Biochemist: The target is a bacterial 4a-hydroxytetrahydrobiopterin dehydratase: MTIPEHWTETDHLLTREFTFANFVEAVEFVNNILPLAERAQHHPDIDIYGYKHVRVKLTTHDAGHTVTEKDTALAAEINHLLR

The starting binder is a 126-residue nanobody: EVQLVESGGGLVQPGGSLRLSCAASGFRVRWAYYIHWVRRAPGKGEELVARILPIIDETYYADSVKGRFTISADISKNTAYLQMNSLRVEDTAVYYCARQRYTAGSGVGTGGVDHWGQGTLVTVSS

Folding the sequences together gives this model.
């Protein structure tokens, strides 16, 4: 199980922070995560803060609140939205 | 500025094939957008022919075209395609490419389209 580029695993959470030019772009990014999360039936915690920042957190609750392949696979898909 | 530019229309005989292209700019086709092909023929309303949600590779086809038409997307070219086989006279129409933001539970239709191309004419005639 490989941690995707730019993600950090701490305290049983896989986390990445993103910064965009403005609120519109931050909201658009969150909207692009939606179909990925729905297909995977695996949903991150998402915070939009400071109007242009997005923090995404992933963990697998039914595995005892630990990072699993579900988390790293979805994180990799989310990274692809930026390419 | 979001743009959709269709190409590939023309005159073809019944039983023939055409491939339509929809070149997108101002957004990525791999983002959370449906890309539709919609057609209009004289005296008829709009018909959603096919749609694709490339980000999760999900497709829909109208019953009138199932088995004959195939929608696809090429991420590297930021382009969607409609391969039309076994064409019939009733497929004659202006074909439009259209974009719609993905929302969970959306029905099939054009009510949520936010951008349209200018259309490309397909004429099927002997």
């Amino acid at each position: 199980m490989t941690i995707p580029e730019h993600w950090t695993e701490t305290d049983h959470l896989l986390t990445r922070e993103f910064t965009f030019a403005n609120f519109v772009e931050a909201v658009e990014f969150v909207n692009n995560i939606l179909p990925l999360a729905e297909r995977a039936q695996h949903h991150p915690d998402i915070d939009i803060y400071g109007y242009k920042h997005v923090r995404v957190k992933l963990t697998t609750h039914d595995a005892g609140h630990t990072v699993t392949e579900k988390d790293t696979a979805l994180a990799a898909e989310i990274n692809h939205l930026l390419r | 500025e979001v743009q959709l530019v269709e190409s590939g229309g023309g005159l073809v005989q019944p039983g023939g094939s055409l491939r339509l292209s929809c070149a997108a700019s101002g957004f990525r086709v791999r983002w959370a957008y449906y890309i539709h092909w919609v057609r209009r023929a004289p005296g008829k309303g709009e018909e959603l022919v096919a749609r694709i949600l490339p980000i999760i590779d999900e497709t829909y086809y109208a019953d009138s075209v199932k088995g004959r038409f195939t929608i696809s997307a090429d991420i590297s070219k930021n382009t969607a395609y409609l391969q039309m086989n076994s064409l019939r006279v009733e497929d004659t129409a202006v074909y439009y490419c259209a974009r719609q933001r993905y929302t969970a539970g959306s029905g099939v239709g054009t009510g949520g389209v936010d951008h349209w191309g200018q259309g490309t004419l397909v004429t099927v005639s002997s």

How does it sit?

Structural biologist: The complexes are modeled, so every structure and outcome is a prediction rather than a measurement. Numbering runs sequentially along each chain, without an antibody scheme.

In the binder's CDR1, R30 and W31 hydrogen-bond to backbone at the target's C-terminal end, R30 to H80 and R83, W31 to L81. The backbone of binder A32 bonds to target N32, and binder Y33 bonds to target E28. CDR2's I55 and I56 cover target P35 and L36. In CDR3, R101 forms a salt bridge with target E28, and Y102 lies against target L34 and P35. This design is our first reference.

Biochemist: Is the variant with I55→V and I56→L a downgrade from it?

Structural biologist: No, it's predicted to be essentially a lateral move. The shorter V55 loses target L81, while L56 gives up target L36 and bonds to R39 through its own backbone. Binder R30 also lets go of target R83. Both swaps keep hydrophobic cover on target P35, which may suffice. The reference stays.

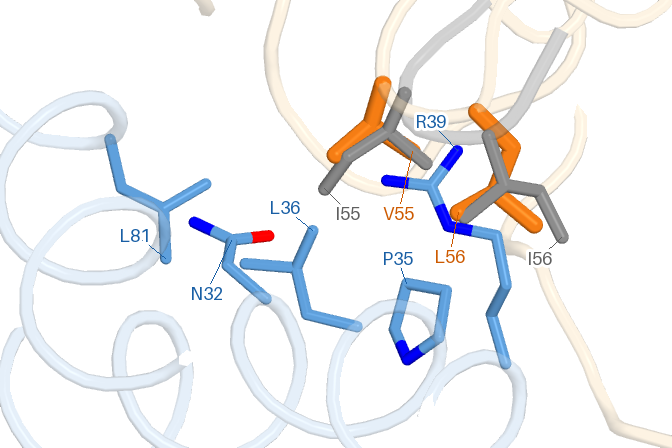
I55→V and I56→L, with old side chains gray, new ones orange, and target N32, P35, L36, R39 and L81 blue. These views use one predicted model apiece and draw its polar contacts as dashes; the text goes by what most predictions agree on, which may be fewer bonds.

Biochemist: I only have budget for variants that improve binding. Does I56→T with Y102→P qualify?

Structural biologist: It doesn't; predicted binding falls sharply. Both original residues rest on the target helix around P35, and the variant has no reliable placement. Threonine is more polar and proline lacks the aromatic ring, so either could weaken that packing.

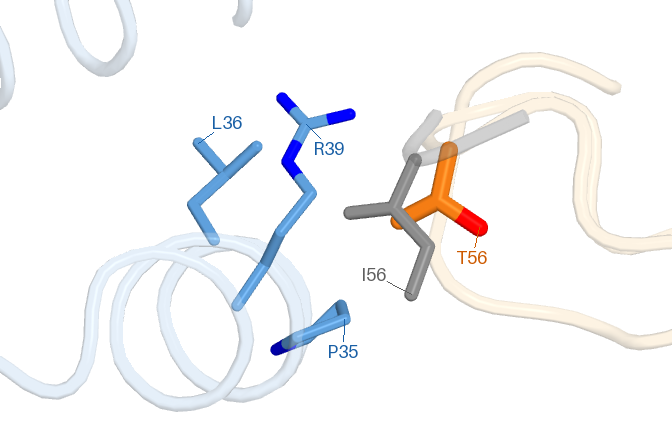
I56→T beside target P35, L36 and R39.

Biochemist: Which direction does affinity move with R30→N and Y102→R?

Structural biologist: Steeply downward, in the prediction. R30's bonds to the target's end and Y102's helix packing are both at stake, but the new complex is too uncertain to read. I can't divide the blame between the swaps.

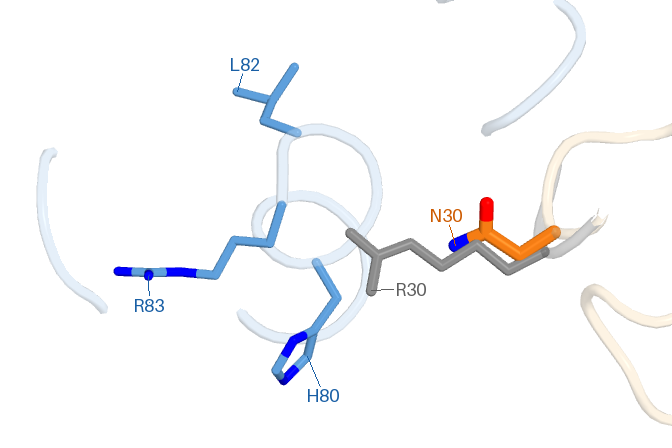
R30→N near target H80, L82 and R83.

Biochemist: Would you expect I55→V with R101→G to help the binder engage?

Structural biologist: No, modeled engagement seems unaffected. Glycine removes the salt bridge to target E28, V55 loses target L81, and binder R30 releases target R83. The contacts don't explain why that costs so little, though exposed salt bridges often contribute modestly because water competes for the charges.

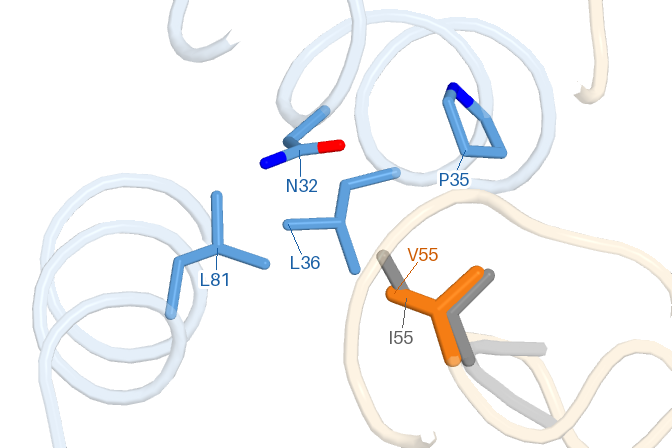
I55→V among target N32, P35, L36 and L81.

Biochemist: Should Y102→H alone count as a downgrade?

Structural biologist: Yes, a predicted downgrade. Tyrosine covers target L34 and P35, whereas with histidine the binder finds no convincing position. I infer that a smaller, more polar ring suits this hydrophobic patch less well.

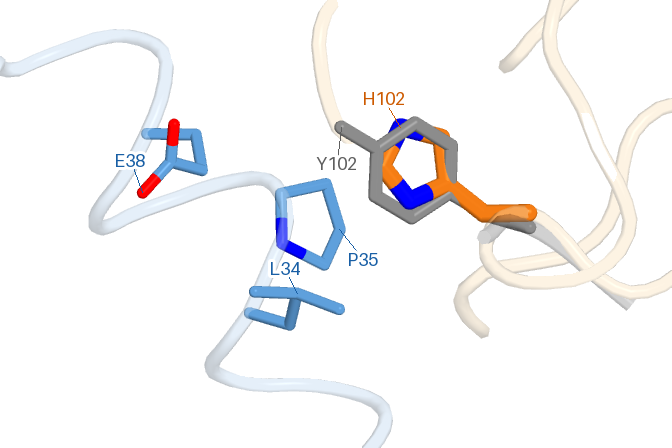
Y102→H beside target L34, P35 and E38.

Biochemist: Does Q100→E with A104→P earn a place in my budget?

Structural biologist: It doesn't; computed binding is flat. Binder position 100 has no lasting target contact either way. P104 gains one with target L34, which alanine lacks, but the pair brings no net benefit, so we keep the starting design.

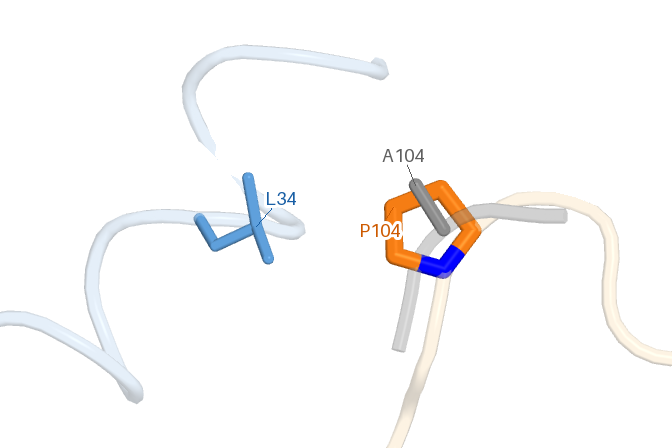
A104→P next to target L34.

Biochemist: Where does affinity go with R30→Q and L53→V?

Structural biologist: Downward, by prediction. Q30 only grazes target H80, L81 and R83, without arginine's hydrogen bonds, and V53 loses leucine's faint contact with target P35. The missing bonds seem the likelier cause, though neither swap is isolated.

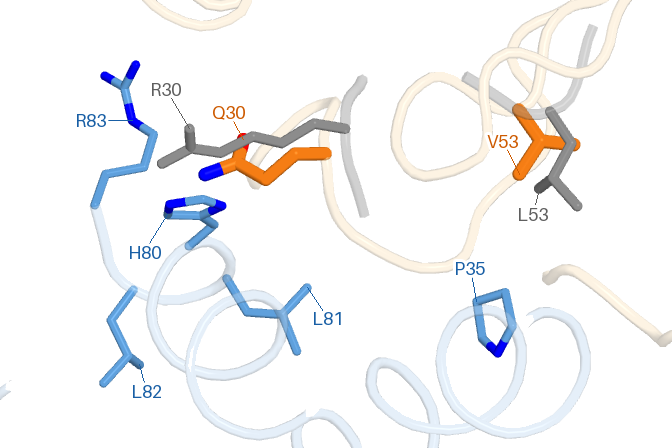
R30→Q and L53→V with target P35, H80, L81, L82 and R83.

Biochemist: Should R30→Y with A32→I help engagement?

Structural biologist: No, it's expected to hinder it badly. Binder A32 sits close against target N32 and P35, so isoleucine may crowd the helix, and tyrosine may not replace R30's bonds. Without a trustworthy pose, both ideas remain conjecture.

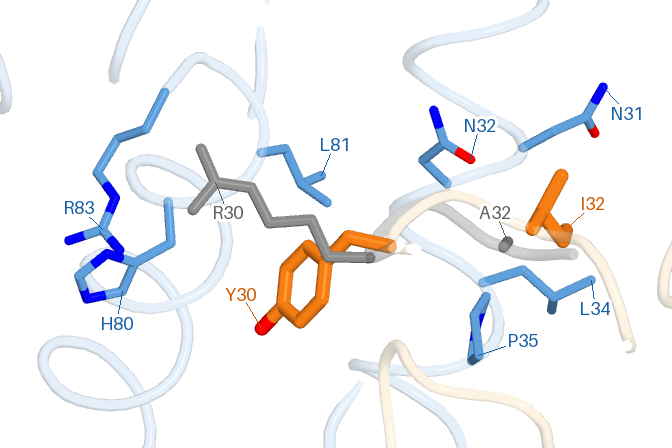
R30→Y and A32→I with target N31, N32, L34, P35, H80, L81 and R83.

Biochemist: Is W31→S with I55→V a step down from the reference?

Structural biologist: No, a predicted upgrade. S31 merely brushes target N32, giving up tryptophan's packing there and its bond to L81. V55 keeps target P35 and L36 but loses L81, and binder R30 stops leaning on target R83. However, binder R28 now hydrogen-bonds to the backbone of target L81 and R83. Removing the bulky ring may let R28 reach in, although V55 could contribute. Both swaps enter the new reference.

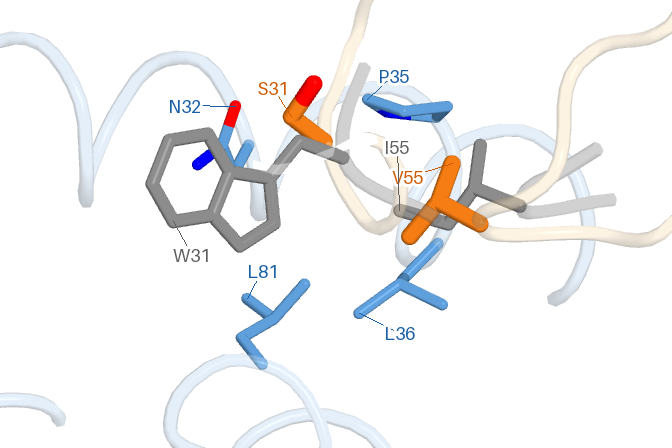
W31→S and I55→V beside target N32, P35, L36 and L81.

Biochemist: Is G111→D worth paying for as an improvement?

Structural biologist: It isn't; predicted binding stays level. Neither residue at this CDR3 position holds onto the target. Binder R30 gains a hydrogen bond to target H80 without evident benefit, and glycine stays.

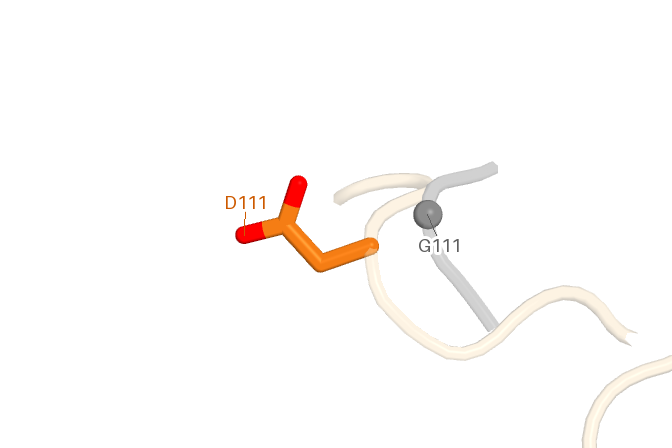
G111→D, with no target residue close enough to draw.

Biochemist: Which way does affinity move with S31→Q and Y102→F?

Structural biologist: Far downward, as modeled, with no dependable pose. Glutamine adds bulk where serine skims target N32, and phenylalanine removes the hydroxyl from the ring over target L34 and P35. Either could matter, however conservative the second looks.

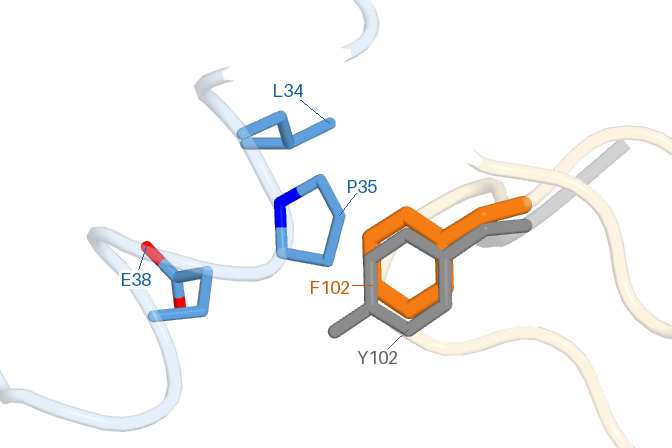
Y102→F near target L34, P35 and E38.

Biochemist: Would you expect A104→P with G107→S to help?

Structural biologist: Yes, it's predicted to help. A104 only skims target E38, whereas P104 settles against target L34. Binder position 107 makes no steady contact before or after. Proline may add packing and stiffen CDR3, but it gives no gain alongside Q100→E in the starting design, so serine or the changed background may matter. Both swaps join the reference.

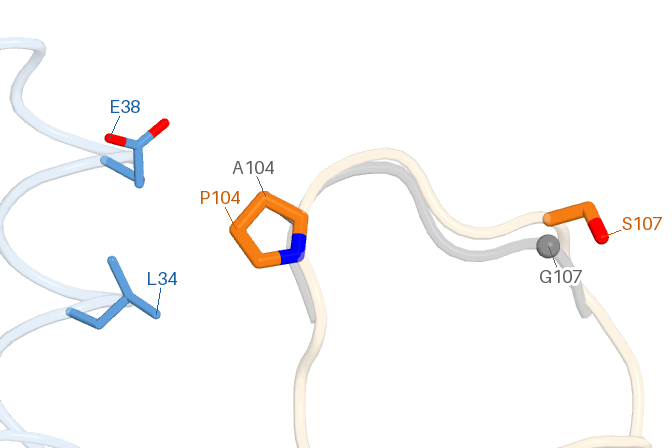
A104→P and G107→S with target L34 and E38.

Biochemist: Should I consider R30→D with Y102→F a downgrade?

Structural biologist: Yes, a large predicted downgrade. F102 still covers target L34 and P35, and binder P104 adds contact with target E38. But D30 loses arginine's bond to the target's H80 backbone and its packing on L81. Aspartate can't donate a side-chain hydrogen bond to a carbonyl, a plausible cause, though F102 isn't cleared.

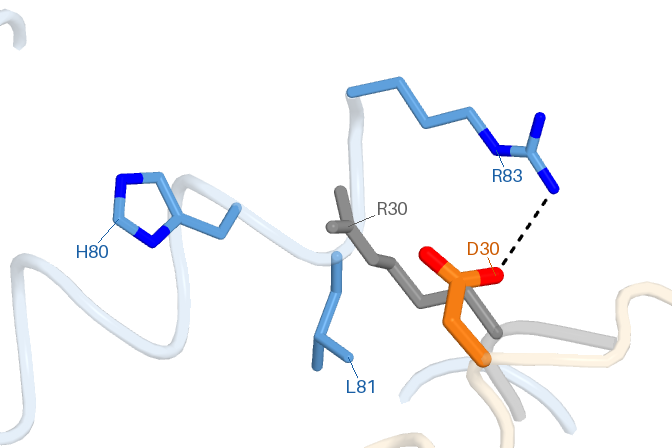
R30→D beside target H80, L81 and R83.

Biochemist: Does R30→D with S31→Y qualify for the budget?

Structural biologist: It doesn't; computed binding drops a long way. Y31 presses against target N32 and binder Y33 regains its bond to target E28, yet D30 again loses the bond to target H80. The added contacts apparently can't offset an acid at 30, bulk at 31, or both.

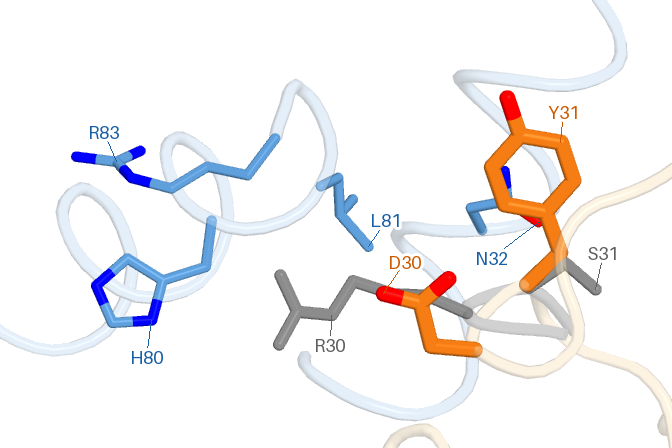
R30→D and S31→Y with target N32, H80, L81 and R83.

Biochemist: What happens to affinity with S31→F and I56→L?

Structural biologist: It's predicted to move sharply downward. L56 preserves isoleucine's contacts with target P35, L36 and R39. F31 rests on target N32, and binder Y33 bonds to target E28, but binder R28 loses its bonds to target L81 and R83. That fits the idea that a large ring at 31 keeps R28 away.

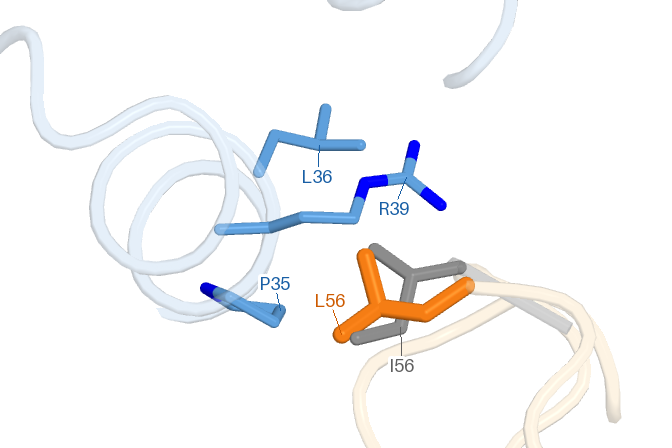
I56→L against target P35, L36 and R39.

Biochemist: Would S31→Y with I56→Q help the binder engage?

Structural biologist: No, modeled engagement suffers greatly. Y31 lies on target N32, and Q56 trades packing on target L36 for a bond to P35's backbone. Meanwhile binder R28 and R30 lose their bonds to target L81 and H80, respectively. Bulk at 31 may again disturb CDR1, and glutamine probably suits L36 poorly.

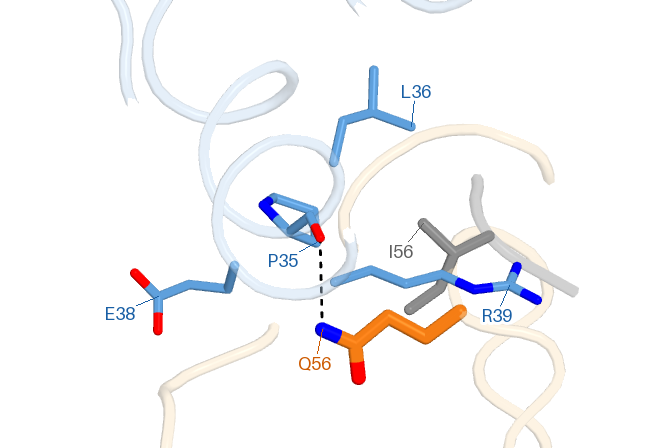
I56→Q among target P35, L36, E38 and R39.

Biochemist: Is R30→N on its own a downgrade?

Structural biologist: No, an upgrade in the prediction, and it becomes the reference. N30 keeps the bond to the target's H80 backbone, while binder V55 takes over from arginine against target L81. A compact, neutral donor may fit best here, since aspartate can't donate and the longer glutamine, in the starting background, makes no such bond. This also casts suspicion on Y102→R in the earlier pairing, although the background differs.

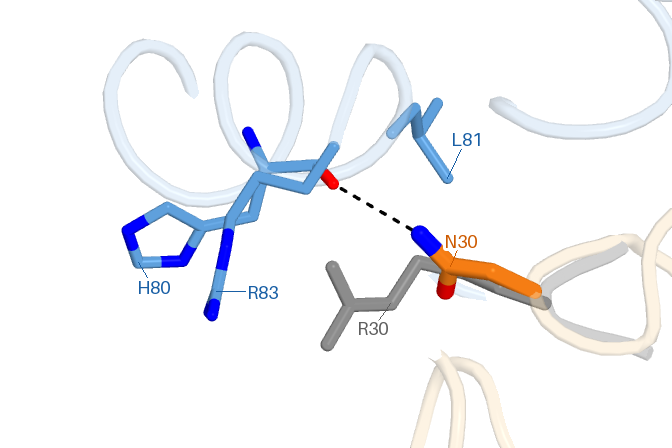
R30→N beside target H80, L81 and R83.

Biochemist: Does V55→A with Y102→R make the cut for my budget?

Structural biologist: It doesn't; expected binding goes far down. V55 covers target P35 and L81, and Y102 covers target L34 and P35. Shrinking one and charging the other probably strips hydrophobic contact, but the variant can't be placed reliably enough to tell.

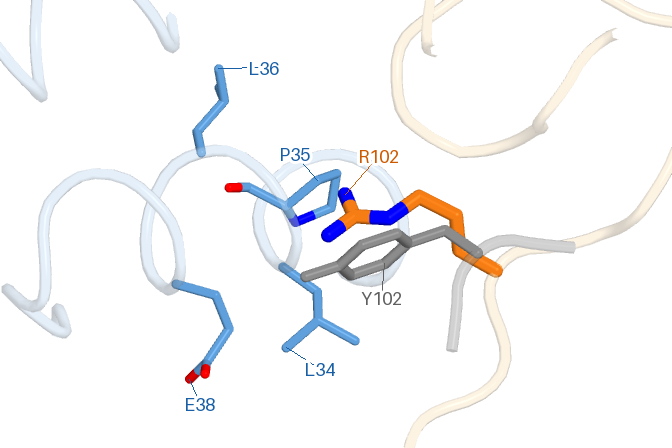
Y102→R laid onto the earlier design's pose, with target L34, P35, L36 and E38.

Biochemist: Which design comes out best overall?

Structural biologist: The one carrying R30→N, W31→S, I55→V, A104→P and G107→S: EVQLVESGGGLVQPGGSLRLSCAASGFRVNSAYYIHWVRRAPGKGEELVARILPVIDETYYADSVKGRFTISADISKNTAYLQMNSLRVEDTAVYYCARQRYTPGSSVGTGGVDHWGQGTLVTVSS

It's predicted to bind far better than the start, with moderate confidence in its modeled interface.

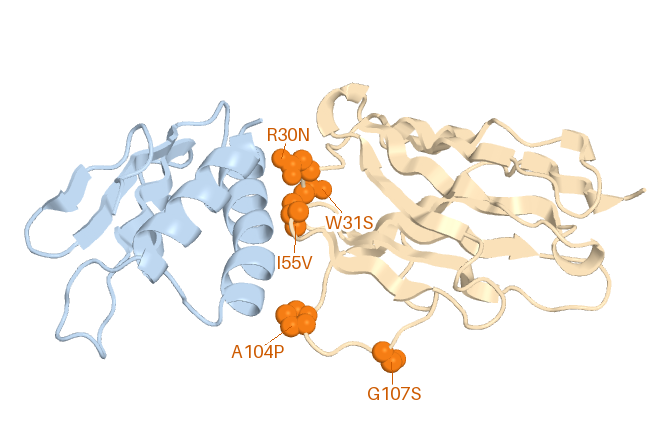
The whole final complex, with the target pale blue, the binder pale orange, and side chains that differ from the start as orange spheres.

Biochemist: So what does this target want from a binder?

Structural biologist: The predictions favor hydrophobic cover over target L34, P35 and L36, supplied by aliphatic residues at binder positions 55 and 56, tyrosine at 102 and proline at 104. They also favor hydrogen-bond donors facing the target's C-terminal backbone, with binder R28 reaching L81 and R83, and binder N30 reaching H80. Small neighbors seem to suit that arrangement: serine at 31, and alanine at 32, whose backbone bonds to target N32. Binder R101's salt bridge to target E28 persists but looks dispensable.

They argue against replacing binder Y102, and against an acid at 30, bulk at 31 or 32, alanine at 55 or a polar residue at 56. Apart from Y102→H, those warnings come from paired swaps, so each is an inference. Added contact in one spot is a poor guide when the bonds to the target's end are lost with it.